Interviewer: A phenylalanine on a helix of dephospho-CoA kinase sits among several side chains of our starting nanobody. Here are both chains, numbered sequentially rather than by antibody convention.

Target: MMKIIGLTGGIGSGKSTVSRYLSQKGYSIIDADEIARQIVKPDSTVLKKLVGSFGSSILNGDGSLNRSRLAELAFTHKEEKAKLDQIMLQEIVRVILEKIQTYEKSGKEIIFIDAPLLFEAGLDKESNEIWVVDAADEVRVERVIKRDDSTREAVLARIENQMNRQEQYQRANHILNNSTTQKALYEQIDKLLKN

Nanobody: QVQLVESGGGLVQAGGSLRLSCAASGSISDALNAGWYRQAPGKQRELVAAIFSDGSTKYADSVKGRFTLSRDNAKNTVYLQMNSLKPEDTAVYYCNVYFVLDYWGQGTQVTVSS

Predicted structure:
Amino acid sequence: MMKIIGLTGGIGSGKSTVSRYLSQKGYSIIDADEIARQIVKPDSTVLKKLVGSFGSSILNGDGSLNRSRLAELAFTHKEEKAKLDQIMLQEIVRVILEKIQTYEKSGKEIIFIDAPLLFEAGLDKESNEIWVVDAADEVRVERVIKRDDSTREAVLARIENQMNRQEQYQRANHILNNSTTQKALYEQIDKLLKN
Amino acid sequence: QVQLVESGGGLVQAGGSLRLSCAASGSISDALNAGWYRQAPGKQRELVAAIFSDGSTKYADSVKGRFTLSRDNAKNTVYLQMNSLKPEDTAVYYCNVYFVLDYWGQGTQVTVSS
């Protein structure tokens, strides 16, 4: 039976480092953001559903999605935004489930689901294990300050407002500690993969 | 994954100006559909201004004529030029980029003193 690992992490945790390392080792990763970009291409199922809900005004003359029109709905019409989000999330999850089946039929022993909204999308229910990438608060603060050119007080407030950290820890099977070196992080990953 | 870096906030006297920047990185190849929202203490987050990939813009009535959006597609960066600032413009300003899903910045504080 194929093992499905959900991968998530908060701001400044370094989840992208983990995802990149796994990809470099040749593991299959289902990237929810990439799926979101691909499912709105011409002739897609989701594009037909969007047209059914919002009309053909969301299409360009060549049948492709009018991204400006869609963004206008998202920014300026709250109820339409909610309907759009529901359609998109449902289709992203459908594509993820389809990819899981394809990988399982191909004989893959392990795959990863890389999704920032893993819990909110219910993708934790599709995972055998959940890996949470984290780092000590001081390390996360330094990374965010340097990355965002922000103040320490602003970054601490943002970290505090990420109120799901304890809930994620309770749901996680493994916590990857990215507080020190990249080598130390990779060793943790390698140890988990051997089990 | 798309990451947003906001900058340009700070403290300014009424009547002054600030320029906010929002730079997008990651897997975005198209011209940005981006918006600026703001949230003052005790109030709901509100749309301030949006710029769309076709170049069109929208502004909240409270900022029309004072705020101007612009975009540098080569840098994947959106700018909000804020002129004639008023104390009621004091808020945390958030960048939001839309590419079939929402991406939000961390917020930048703008404080306008009288």
């Amino acid at each position: 039976m194929m093992k499905i690992i959900g991968l998530t992490g908060g701001i400044g945790s370094g989840k992208s480092t983990v995802s990149r390392y796994l990809s470099q080792k040749g593991y299959s990763i289902i990237d929810a953001d990439e799926i979101a970009r691909q499912i709105v291409k011409p002739d897609s199922t989701v594009l037909k559903k969007l047209v059914g809900s919002f009309g053909s005004s969301i299409l360009n003359g060549d049948g492709s999605l009018n991204r400006s029109r869609l963004a206008e709905l998202a920014f300026t019409h709250k109820e339409e935004k909610a309907k759009l989000d529901q359609i998109m999330l449902q289709e992203i999850v459908r594509v993820i489930l389809e990819k899981i089946q394809t990988y399982e039929k191909s004989g893959k022993e392990i795959i990863f689901i890389d999704a920032p909204l893993l819990f909110e999308a219910g993708l934790d229910k599709e995972s055998n294990e959940i890996w949470v990438v984290d780092a000590a608060d001081e390390v996360r603060v330094e990374r965010v300050i340097k990355r965002d050119d922000s103040t320490r007080e602003a970054v601490l407030a943002r970290i505090e407002n990420q109120m799901n950290r304890q809930e994620q820890y309770q749901r996680a099977n493994h916590i990857l500690n990215n507080s020190t070196t990249q080598k130390a992080l990779y060793e943790q990953i390698d140890k988990l993969l051997k089990n | 994954q798309v990451q947003l870096v906001e900058s340009g906030g700070g403290l300014v006297q009424a009547g002054g100006s600030l320029r906010l920047s929002c730079a997008a990185s990651g897997s975005i190849s198209d011209a940005l559909n981006a918006g600026w929202y703001r949230q003052a203490p005790g109030k709901q987050r509100e749309l301030v201004a949006a710029i769309f990939s076709d170049g069109s813009t929208k502004y909240a009535d409270s900022v029309k004529g004072r705020f101007t959006l612009s975009r540098d597609n080569a840098k994947n960066t959106v700018y909000l030029q804020m002129n004639s600032l008023k104390p009621e413009d004091t808020a945390v300003y958030y960048c939001n980029v839309y590419f079939v899903l929402d991406y939000w910045g961390q917020g930048t504080q703008v404080t306008v003193s009288s």

Designer: That is target F75, touched by binder Y37, F52 and Y98, among others. Every structure and binding effect we discuss is computed, not measured.

Interviewer: Would I regret ordering N33A+V100L?

Designer: No, predicted binding improves. The pose shifts, and CDR1 position 33 moves from target A71 to F75. In CDR3, leucine keeps target V40 and M88 and trades A36 for L84. Either replacement could be responsible, and both enter the incumbent, our best design so far.

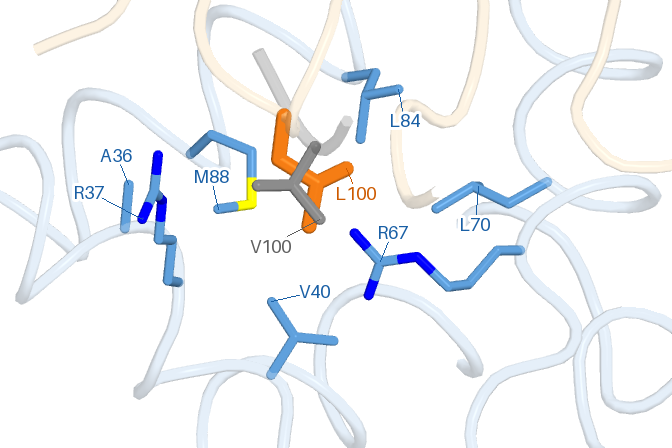
V100L near target V40, L84 and M88, with the old side chain gray, the new orange and target residues blue. Here and below, any dashes link polar atoms that lie close in one sampled model; the text goes by what most predictions agree on, which may be fewer bonds.

Interviewer: What is your best estimate for D102E?

Designer: It weakens binding, by this estimate. The CDR3 aspartate forms a salt bridge with target K81, close to the like-charged D85. Glutamate yields no reliable pose, so perhaps the extra length fits poorly there.

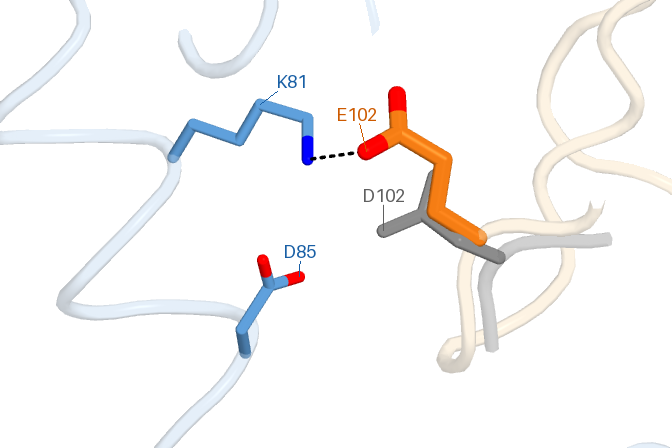
D102E beside target K81 and D85.

Interviewer: How should Y103W rank against the incumbent?

Designer: Below it, in the predictions. This CDR3 tyrosine rests against target D33 and hydrogen-bonds to it. Tryptophan keeps the packing but loses the bond, which may explain the drop.

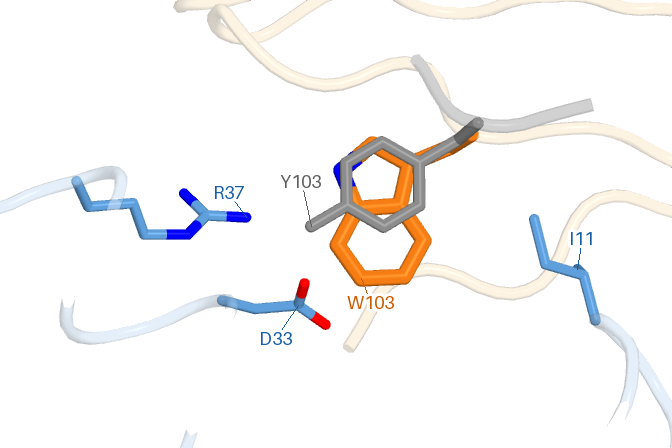
Y103W with target I11, D33 and R37.

Interviewer: Is A33I an order I'd regret?

Designer: Probably; predicted binding gets far worse. Alanine sits against target F75, while the isoleucine mutant cannot be placed confidently. I suspect there is too little room for a branched side chain.

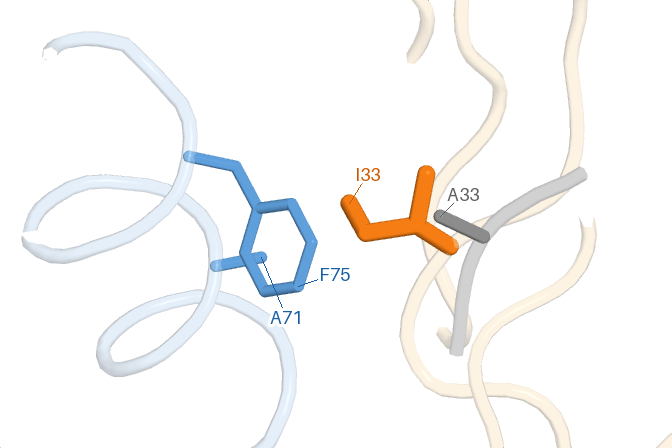
A33I near target A71 and F75.

Interviewer: Does Y98D strengthen, weaken or preserve binding?

Designer: It weakens it greatly, by this estimate. The CDR3 tyrosine lies against target F75, K81 and L84 and hydrogen-bonds to D85. Aspartate gives no dependable pose, plausibly because it removes the ring and brings negative charge near D85.

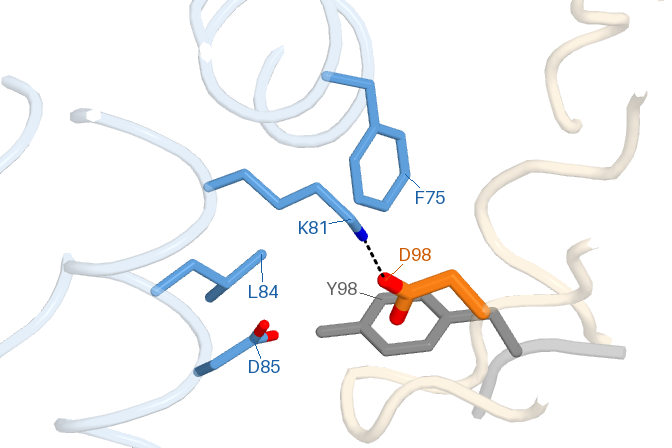
Y98D among target F75, K81, L84 and D85.

Interviewer: Where does S56Y rank?

Designer: About level with the incumbent, computationally. Neither serine nor tyrosine at this CDR2 position touches the target consistently. Contacts elsewhere shuffle without evident benefit, so serine stays.

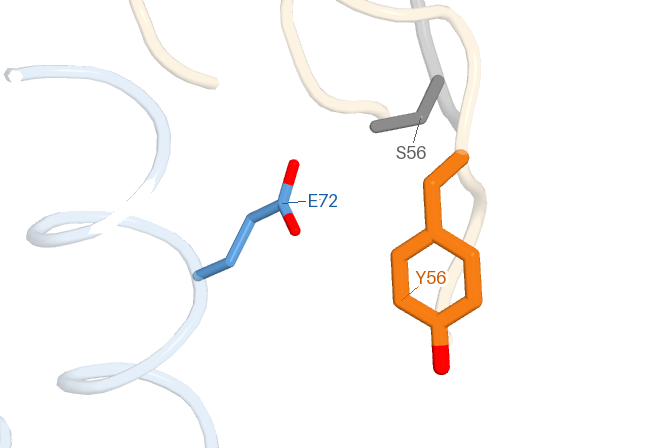
S56Y near target E72.

Interviewer: Would I regret L101W+D102R?

Designer: Probably; modelled binding is far worse, with no convincing pose. In CDR3, L101 fits against target A36 and I92, and D102 pairs with K81. Tryptophan may crowd the first spot and arginine may repel the lysine, but I can't separate their effects.

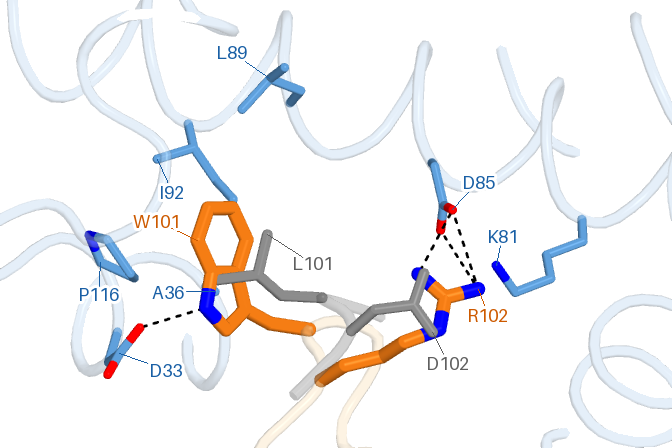
L101W+D102R with target A36, I92, K81 and D85.

Interviewer: Your estimate for A33P?

Designer: Much weaker binding is predicted. Alanine's contact with target F75 gives way to an uncertain pose. Proline removes a backbone NH and restricts the loop, which may disturb this close fit.

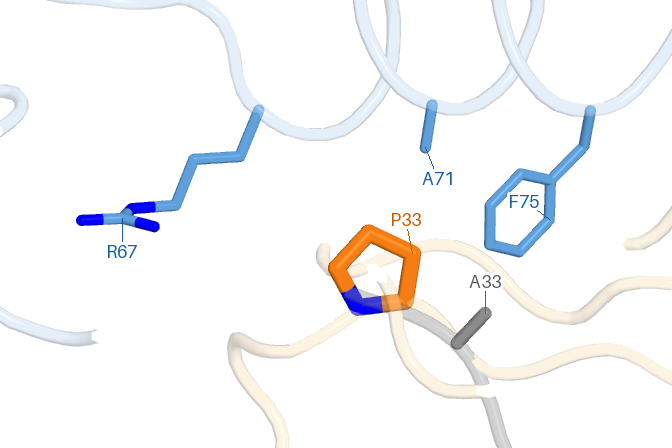
A33P near target R67, A71 and F75.

Interviewer: How does L100M rank?

Designer: Above the incumbent in predicted binding, so it takes over. Leucine touches target V40, L84 and M88, whereas methionine keeps M88 and reaches A36 and L70 instead. Its flexible, unbranched chain may settle better into this hydrophobic patch.

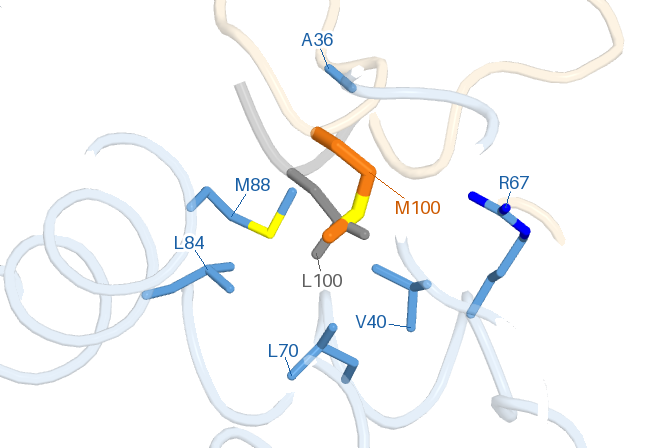
L100M among target A36, V40, L70, L84 and M88.

Interviewer: Would ordering A33D+F52L be a mistake?

Designer: Probably; predicted binding falls sharply and no pose is trustworthy. A33 touches target F75, and CDR2's F52 covers A71, E72 and F75. A charge beside the target's ring or the loss of the binder's ring could each be costly.

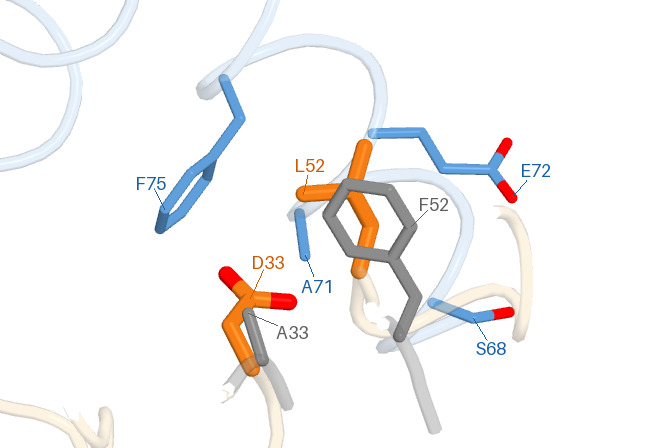
A33D+F52L laid onto the earlier design's pose, with target A71, E72 and F75.

Interviewer: What do you expect from S56H+Y103Q?

Designer: Binding is roughly preserved, by this estimate. In the incumbent, S56 now hydrogen-bonds to target E72; histidine does too, and adds packing. Glutamine gives up tyrosine's packing on target D33 but retains the hydrogen bond. That suggests the bond matters more than the ring, though the replacements could offset each other. Neither is kept.

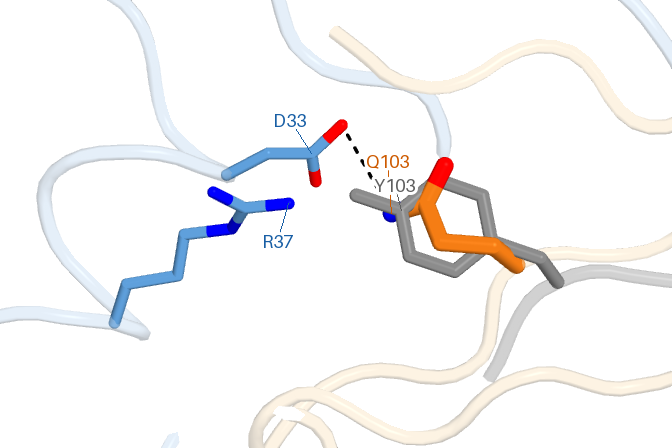
Y103Q beside target D33 and R37.

Interviewer: Where would you place S53P+M100F?

Designer: Above the incumbent, as modelled, and both carry forward. In CDR2, serine only grazes target R67 and S68; proline nestles against them, and neighboring binder D54 gains a backbone hydrogen bond to S68. Phenylalanine keeps target A36, L70 and M88 and adds V40. A steadier loop and a better-filled patch are both plausible reasons.

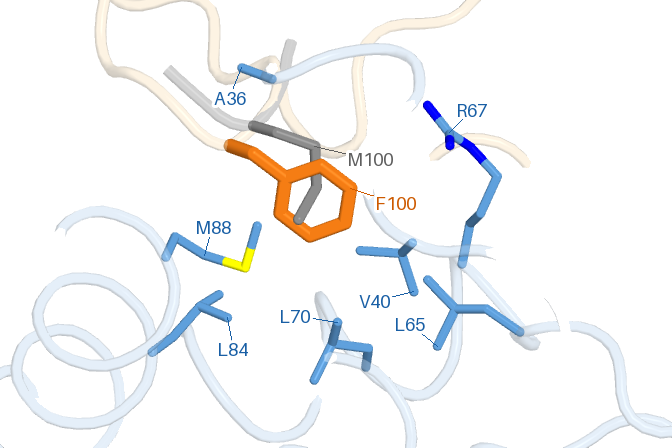
M100F among target A36, V40, L70 and M88.

Interviewer: Would I regret F100M+D102E?

Designer: Probably; predicted binding is far worse. Methionine lacks phenylalanine's contact with target L70. Glutamate keeps the salt bridge to target K81 and still lies near D85. Those contacts hardly explain so large a drop, although D102E also fares worse alone.

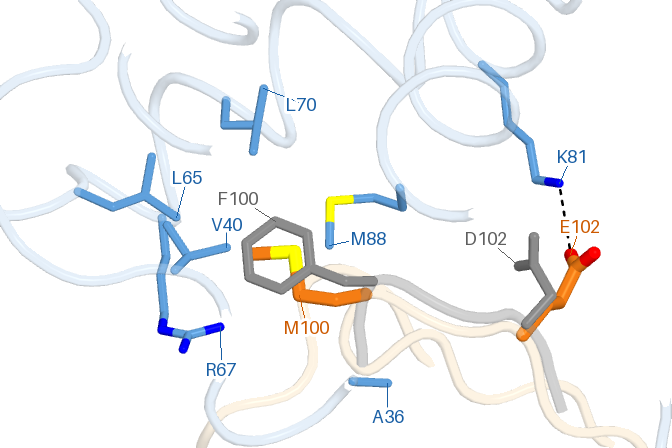
F100M+D102E with target A36, V40, L70, K81 and M88.

Interviewer: What is your estimate for S56D+Y98Q?

Designer: Greatly weakened binding, by this estimate, and no settled pose. Aspartate puts a like charge where serine bonds to target E72, and glutamine removes the ring lying against F75, K81 and L84. The Y98D result makes me suspect the lost ring, but either could contribute.

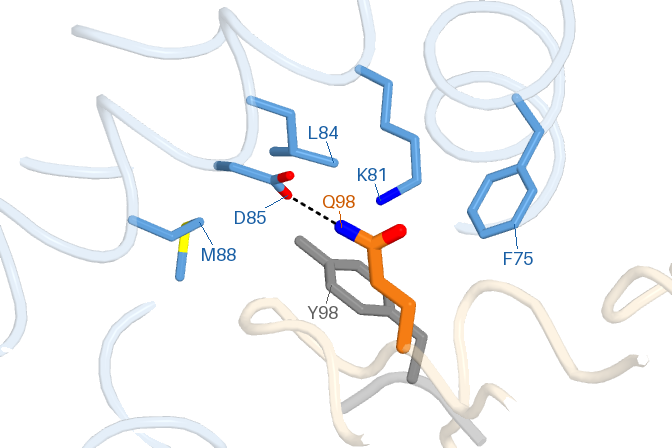
Y98Q among target F75, K81 and L84.

Interviewer: How does S56R+D102Y compare with the incumbent?

Designer: Far below it, in the predictions. Arginine turns the hydrogen bond with target E72 into a salt bridge. Tyrosine touches and hydrogen-bonds to target K81 and D85, but forfeits aspartate's salt bridge. That loss may outweigh the gains, though the contacts don't settle it.

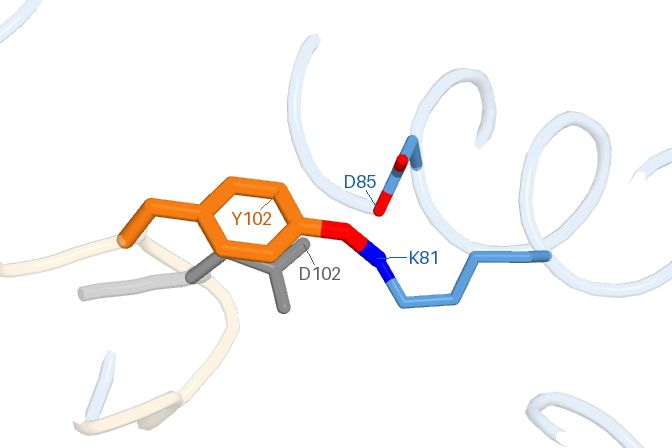
D102Y beside target K81 and D85.

Interviewer: Is K58H+F100Q one I'd regret?

Designer: Probably; predicted binding gets worse. In CDR2, position 58 slips from target F75 to T76. Glutamine holds target A36 and M88 and picks up R37, but loses V40 and L70. A polar amide seems ill suited to that greasy patch, though histidine may share the blame.

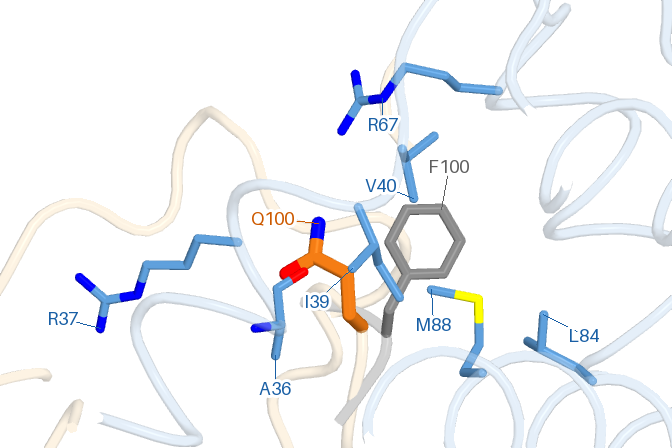
F100Q near target A36, R37, V40 and M88.

Interviewer: Which design comes out best overall?

Designer: The one carrying N33A+S53P+V100F. Its predicted binding is far better than the starting nanobody's, and its interface is confidently modelled.

Its sequence: QVQLVESGGGLVQAGGSLRLSCAASGSISDALAAGWYRQAPGKQRELVAAIFPDGSTKYADSVKGRFTLSRDNAKNTVYLQMNSLKPEDTAVYYCNVYFFLDYWGQGTQVTVSS

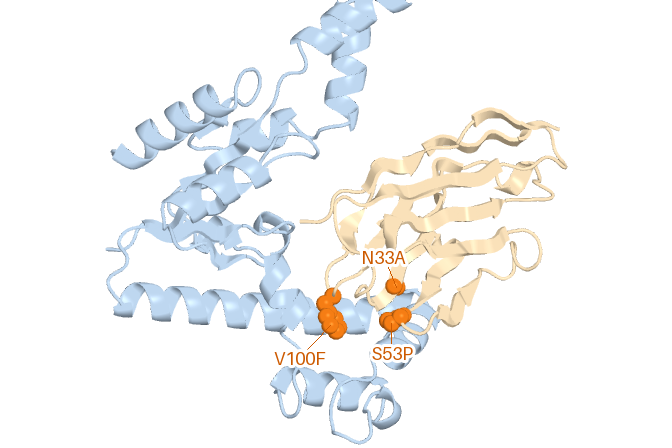
The final complex, with the target pale blue, the binder pale orange and side chains that differ from the start as orange spheres.

Interviewer: So what does this target want from a binder?

Designer: The predictions favor surrounding target F75 with a small alanine at binder position 33 and aromatic rings at 52 and 98. They favor a large hydrophobic residue at 100, against target A36, V40, L70 and M88, with leucine alongside at 101. The best design pairs phenylalanine at 100 with proline at 53, which meets target R67 and S68.

Among polar contacts, they favor aspartate at 102 for target K81, and a side chain at 103 that hydrogen-bonds to target D33. Position 56 looks more tolerant.

They argue against branching or proline at 33, losing the ring at 98, and lengthening 102. On evidence from paired replacements only, they also discourage charge at 33, extra bulk at 101 and a polar residue at 100.